# Nanobody interface with a bacterial SEC-C domain-containing protein

Target, SEC-C domain-containing protein: MAASDPCPCGRGERFGSCCGAMHAGAEAPTAERLMRARYSAFVVGDADFLLASWHPGTRPDASEFELEADTKWLRLLVEATELGGPFDQTGTVTFAAIGRTSEGRFEQREHSRFLRGGSTGWQYVDGDSMD

Starting nanobody binder, numbered sequentially along the chain: QVQLVETGGGLVQTGGSLRLSCKASGRTFSRYNFGWFRQAPGKERDFVAKILASGGSTTYADSVKGRFTISRDNASNMVYLLMNNLKPEDTAVYYCAARKRGFYVSTRPDSYDYWGQGTQVTVSS

This is the structural model for those sequences.
Amino acid sequence: MAASDPCPCGRGERFGSCCGAMHAGAEAPTAERLMRARYSAFVVGDADFLLASWHPGTRPDASEFELEADTKWLRLLVEATELGGPFDQTGTVTFAAIGRTSEGRFEQREHSRFLRGGSTGWQYVDGDSMD
Amino acid sequence: QVQLVETGGGLVQTGGSLRLSCKASGRTFSRYNFGWFRQAPGKERDFVAKILASGGSTTYADSVKGRFTISRDNASNMVYLLMNNLKPEDTAVYYCAARKRGFYVSTRPDSYDYWGQGTQVTVSS
């Protein structure tokens, strides 16, 4: 994905100045921004960013983790956030992601939990699948 | 919610074969990734094999590669584990597990949301 492409996270910015900047080492300023950067990492297949932005207590080993690579992600919808702002230590993000495979379209919804910290600014802890 | 029921365990001699079956209840079978895990006495639950909802991609623990085959049948809502050339060290309770499809799949037991009650496999020497 080129830096000048639209960012897949749907904020209306170019990838290089949006999620691509966080993939390159910028800290996420909020839990929502980290969640969007992780979504974009799933889109582009950046497993290193996914592992780096995972809380150490919940992070899988690289050998324990496989992206669902035959999914084409079409759209991300952030539905709600709780805390996760610039001065918070914890936060949650509820979102829906629309994907497509050879079997058609599907929706992945999750209520995700984050803690401030790490080299990425915020770290993903875990989440509950919703539906 | 998803309910999983394993069958097909039993006693078998070294070198023998068994086929485990996992019946998944629900109209949404195609939305799930599945795994088989096993737990020997005094040990933690170990990864055996997984199969993805999309494309049927499969992964195996090194200890079972070439001997075990995981498969799924979306028409019958069944997941299978064909176990060939069984060894005494394969003796364990075998569990079927499910995780709704999404961004990734894992070999860690704590990443799976639904579990069966297990079926015993005993391999005699």

All structures here were computed, and every statement about binding is a prediction from those models rather than a measurement.

## CDR3 and the neighbouring loops

The S106T design had higher predicted affinity than the starting binder and became the incumbent. In CDR3, Ser106 had hydrogen-bonded to the backbone of target Glu64, whereas threonine only grazed that residue. Binder Ser57 gained a hydrogen bond to target Glu66, but Val105 stopped packing against Glu66 and Arg108 lost its salt bridge to Glu64. These contacts did not readily explain the gain, though a branched threonine may suit the extended backbone here.

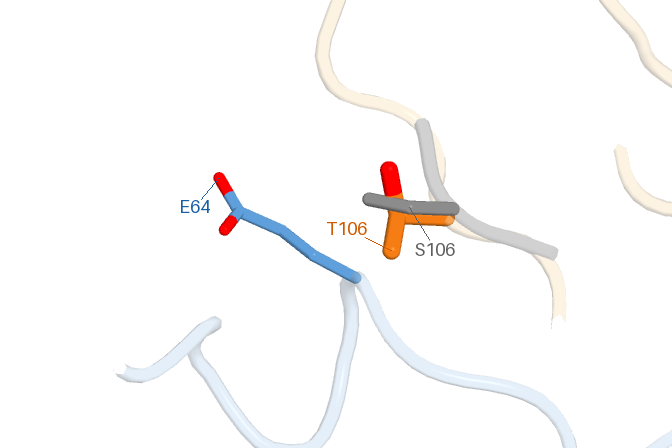
S106T beside target Glu64, with the old side chain in gray, the new one in orange and target residues in blue. In every panel, a dashed line is a polar contact in that particular model; the text follows the consensus of the predictions, so the two can differ.

R31F+V105I was a predicted upgrade, and both replacements were carried forward. In CDR1, Arg31 had only brushed target Phe106, while the new phenylalanine lay against target Glu103. Ile105 kept valine's backbone hydrogen bond with target Glu66, and binder Arg101 gained a salt bridge to target Asp70. Better packing and charge pairing may have helped, but neither replacement was tested alone.

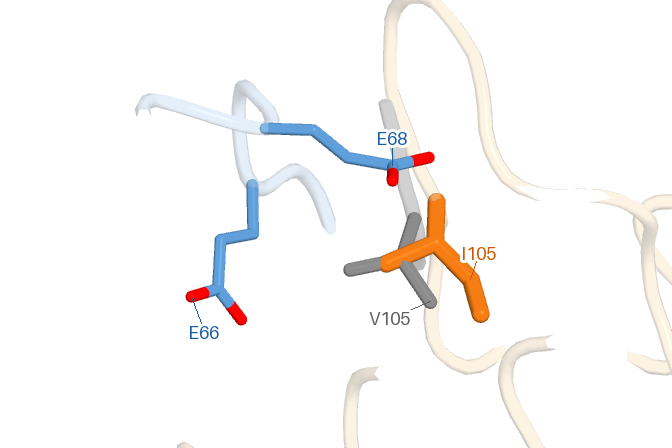
V105I with target Glu66 and Glu68.

Against the incumbent, R101G+R108N was predicted to bind far worse. Binder Arg101 had paired with target Asp70 and rested on target Thr101 and Phe106, contacts that glycine could not supply. Binder Arg108 had hydrogen-bonded to the backbone of target Thr58 and Arg59 and lain against Pro60 and Glu64; asparagine hardly reached Glu64. Removing two long, positive side chains from an acidic surface probably cost both attraction and packing.

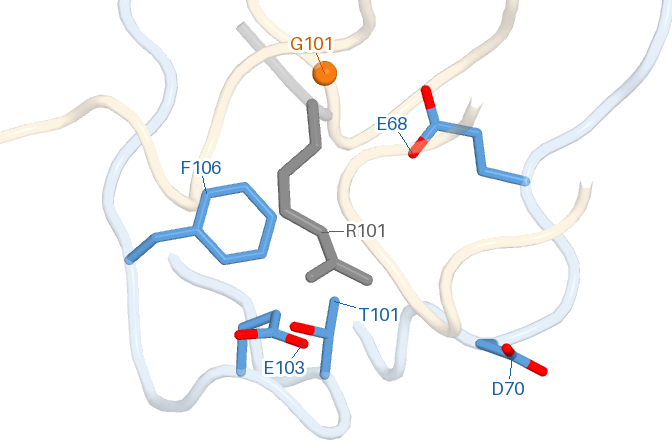
R101G with target Glu68, Asp70, Thr101, Glu103 and Phe106.

Modelled binding fell sharply after F103Y+T107H. Binder Phe103 had filled a pocket formed by target Tyr39, Phe42, Trp73, Phe95, Ala97 and Gln108, while binder Thr107 had paired backbones with target Glu64. The design could not be placed reliably on the target, so its contacts were unknown. A hydroxyl in that largely nonpolar pocket was one possible cause.

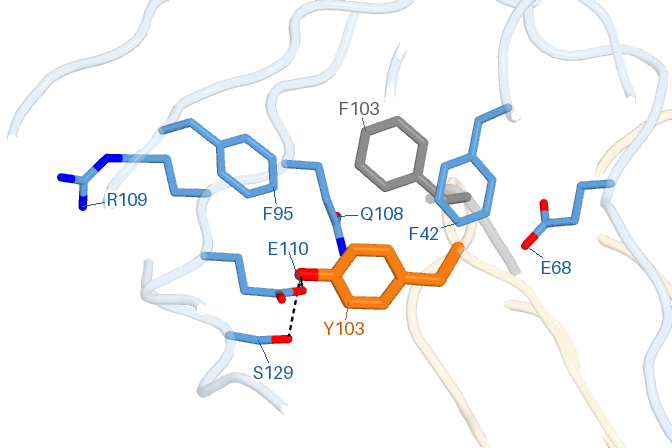
F103Y with target residues including Phe42, Glu68, Phe95 and Gln108.

The S54T+Y104F design had much lower predicted affinity than the incumbent. Ser54 in CDR2 had touched target Asp70, and Tyr104 in CDR3 had nestled against target Phe42, Trp54 and Phe65. Adding a methyl at one site and removing a hydroxyl at the other left no trustworthy model of the complex, so the cause stayed unclear.

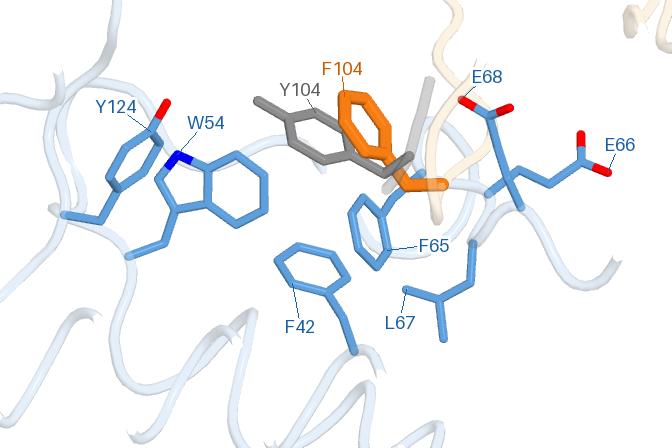
Y104F laid onto the earlier design's pose, with target residues including Phe42, Trp54 and Phe65.

R101K+Y104L amounted to a large downgrade in predicted binding. Binder Lys101 kept arginine's partners and added a salt bridge to target Glu68, and Leu104 touched the same aromatic residues as tyrosine. However, binder Thr107 lost its backbone bond with target Glu64, and Ser57 its bond to Glu66. Leucine may have filled the aromatic patch less well, or lysine may have shifted the loop.

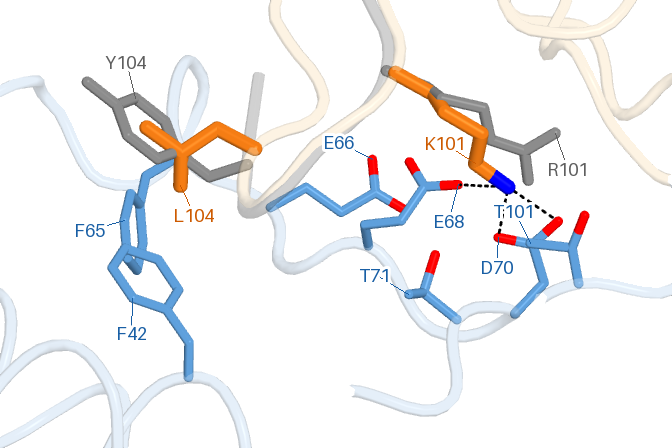
R101K+Y104L with target residues including Phe42, Phe65, Glu68 and Asp70.

## CDR1, CDR2 and the base of CDR3

Compared with the incumbent, F31R+D113Q came out far worse in the prediction. Restoring arginine at binder position 31 gave up the packing against target Glu103 for glancing contact with target Arg105 and Phe106. Gln113, like the aspartate in CDR3 before it, only skimmed target Ser129. The result fitted a preference for phenylalanine at 31, although the other replacement could also have contributed.

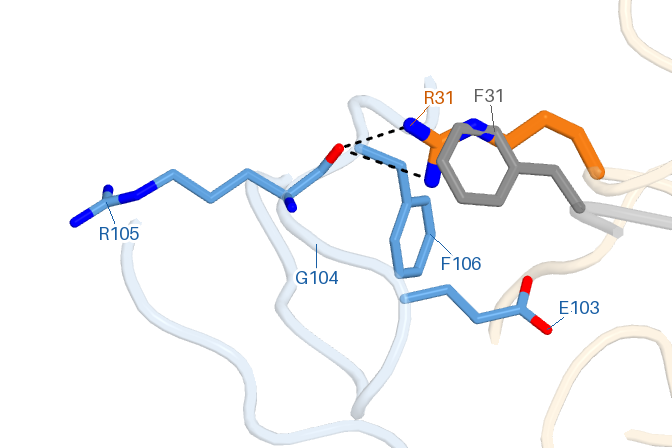
F31R with target Glu103, Gly104, Arg105 and Phe106.

Predicted binding was reduced after D113S alone. Binder Asp113 had made only marginal contact with target Ser129, and serine made no consistent contact. Since so little was lost at the interface, the aspartate may have mattered indirectly, by supporting the shape of CDR3.

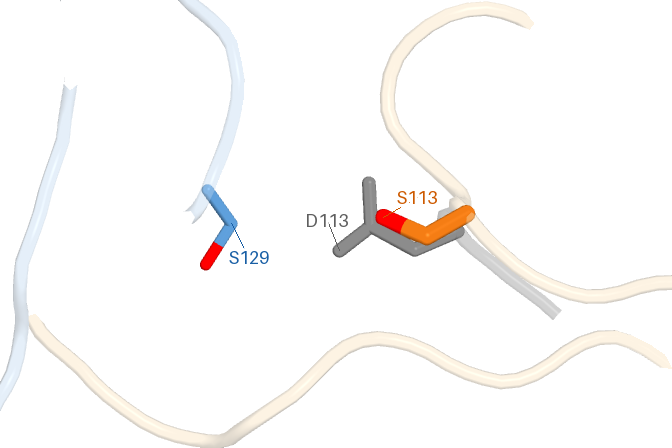
D113S with target Ser129.

The K50R design showed a steep drop in predicted affinity. Lys50 in CDR2 had formed a salt bridge with target Glu66, which arginine scarcely touched. Binder Ser57 lost its bond to Glu66 and Gly102 its bond to Glu68, and new salt bridges elsewhere did not compensate. The charge was unchanged, so the bulkier end of arginine probably fitted this site poorly.

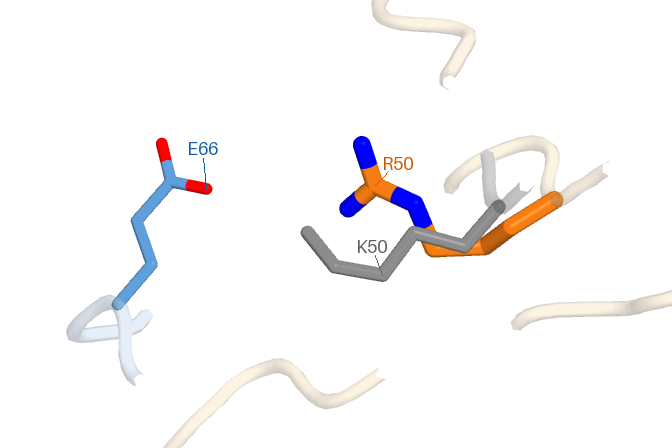
K50R with target Glu66.

S30I was a roughly neutral replacement for predicted binding and was not kept. Serine and isoleucine at this CDR1 position both rested against target Glu103, suggesting that extra nonpolar bulk offered little here.

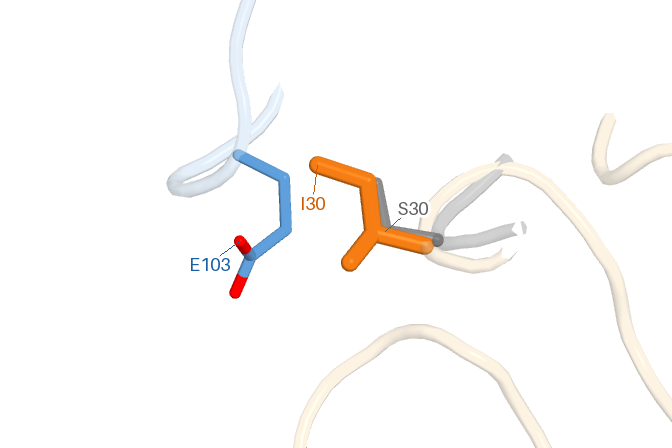
S30I with target Glu103.

Set against the incumbent, T58I+Y112F was predicted to bind better and took its place. Neither binder position 58 in CDR2 nor 112 in CDR3 touched the target consistently, before or after. Binder Thr107 and Arg108 even gave up some contact, so the interface did not explain the gain. An effect on the binder's own loop conformations was possible.

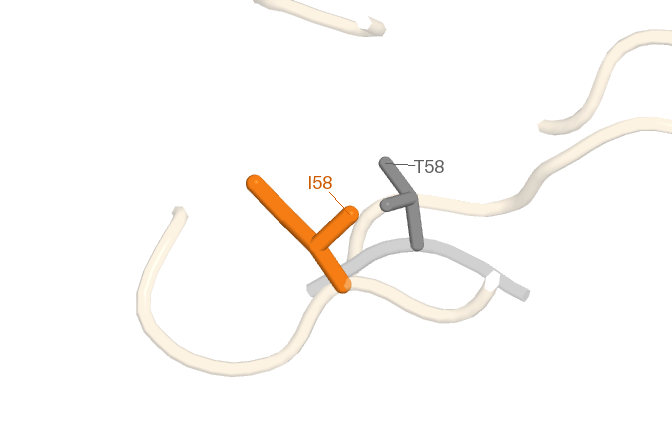
T58I, with no target residue close enough to be drawn.

Computed binding was greatly reduced after N33Y+S54G. Binder Asn33 had hydrogen-bonded to target Glu68, and Ser54 to Asp70. Tyrosine found no stable partner, and glycine was left with only a faint contact. Binder Gly102 and Thr107 also lost their backbone bonds to the target, suggesting that small polar side chains helped seat the loops against these carboxylates.

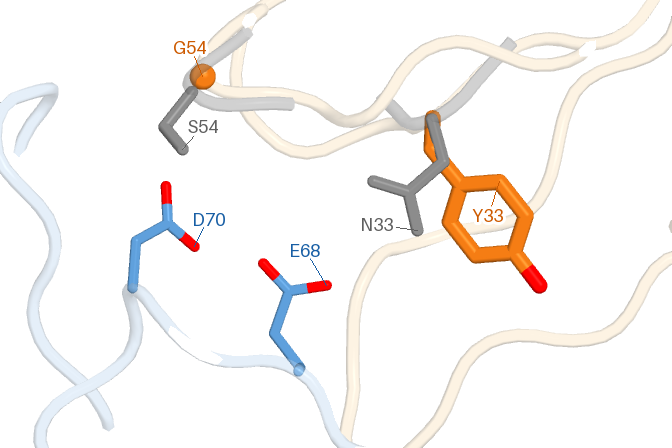
N33Y+S54G with target Glu68 and Asp70.

The S57N+G102K design fell far below the incumbent in predicted affinity. Binder Ser57 had hydrogen-bonded to target Glu66, and the backbone of Gly102 to Glu68. No dependable pose emerged for this design. Lysine may have crowded the entrance to the pocket, but its effect could not be separated from that of asparagine.

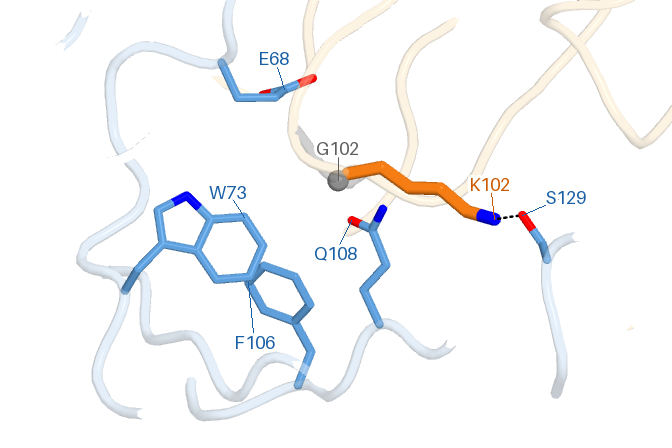
G102K with target residues including Glu68, Trp73, Phe106 and Gln108.

S30D+T59F was a major predicted downgrade. Where Ser30 had rested against target Glu103, aspartate put one negative charge beside another. In CDR2, Phe59 pressed against target Glu66, which threonine had only brushed, and binder Lys50 and Ser57 both lost their bonds to that glutamate. Repulsion and disruption of the polar network were both plausible causes.

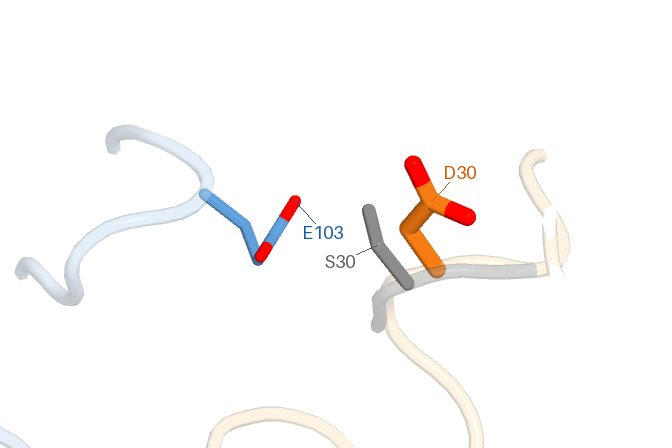
S30D with target Glu103.

## CDR3 at the aromatic pocket

Relative to the incumbent, F103P+Y104V was far worse in modelled binding, and its position on the target was unresolved. Both binder rings that had met the target's aromatic residues were gone. Proline also lacks the backbone NH available for pairing with target Glu68, so shape and hydrogen bonding may have suffered together.

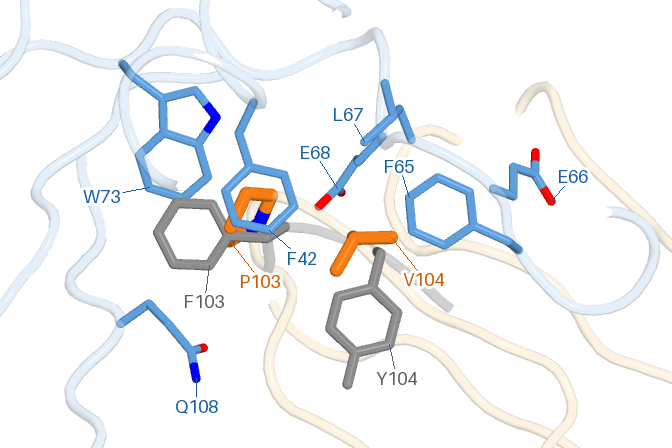
F103P+Y104V with target residues including Phe42, Phe65, Glu68 and Trp73.

Predicted binding dropped heavily after F103Y+T107R. Binder Tyr103 occupied the pocket and kept the backbone bond with target Glu68, but lost contact with Tyr39. Binder Arg107 lay against target Glu64 without threonine's backbone bond. Both designs containing F103Y had fared badly, but both also replaced Thr107, so neither position could be singled out.

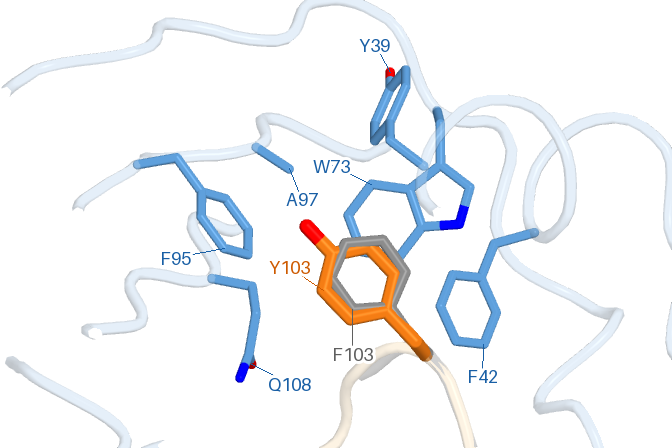
F103Y with target Tyr39, Phe42, Trp73, Phe95, Ala97 and Gln108.

The R101S+F103L design had far lower predicted affinity than the incumbent. Binder Ser101 hydrogen-bonded to target Glu68 but gave up arginine's salt bridge and packing. Leu103 still touched target Phe42, Trp73 and Phe95, but no longer Tyr39, Ala97 or Gln108, and so probably underfilled the pocket.

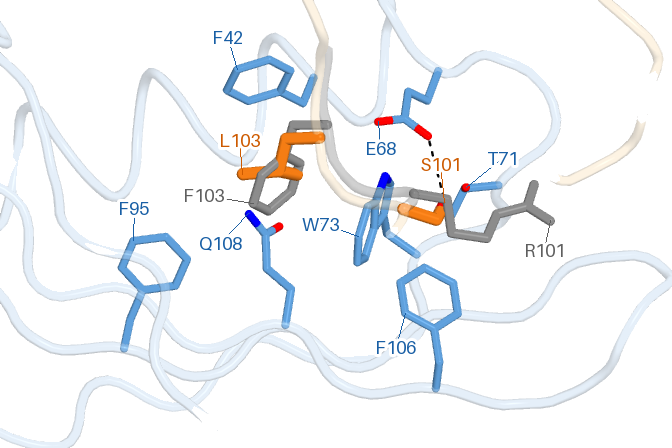
R101S+F103L with target residues including Phe42, Glu68, Trp73 and Phe95.

## The interface as a whole

The best design combined R31F, T58I, V105I, S106T and Y112F. It was predicted to bind far better than the starting nanobody, with a confidently modelled interface.

Final binder: QVQLVETGGGLVQTGGSLRLSCKASGRTFSFYNFGWFRQAPGKERDFVAKILASGGSITYADSVKGRFTISRDNASNMVYLLMNNLKPEDTAVYYCAARKRGFYITTRPDSFDYWGQGTQVTVSS

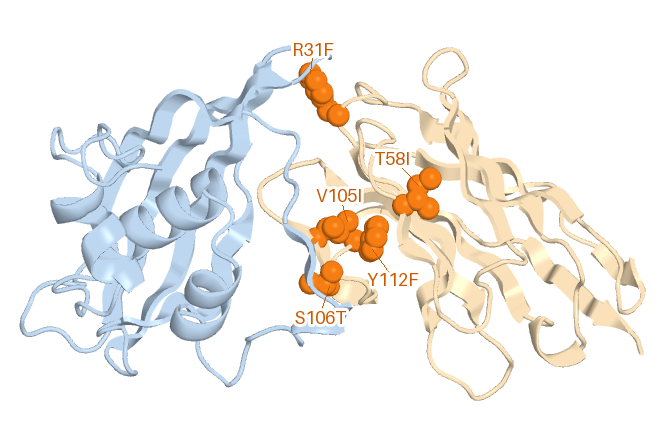
The final complex, with the target in pale blue, the binder in pale orange and side chains that differ from the start as orange spheres.

The predictions favored a CDR3 with Phe103 in the target's aromatic pocket, Tyr104 on the adjoining patch and a glycine just before them. Binder positions 103, 105 and 107 paired backbones with target Glu68, Glu66 and Glu64, with branched side chains at 105 to 107. Around this core, the target's acidic residues were best met by binder Lys50 and Ser57 at Glu66, Asn33 at Glu68, and Ser54 and Arg101 at Asp70. The favored designs also kept Phe31, Arg108 and Asp113.

The predictions argued against arginine at binder position 50 and serine at 113. Less directly, because these replacements came in pairs, they disfavored changing either CDR3 anchor ring, shortening Arg101, adding bulk at 33, 59 or 102, and placing a negative charge beside target Glu103.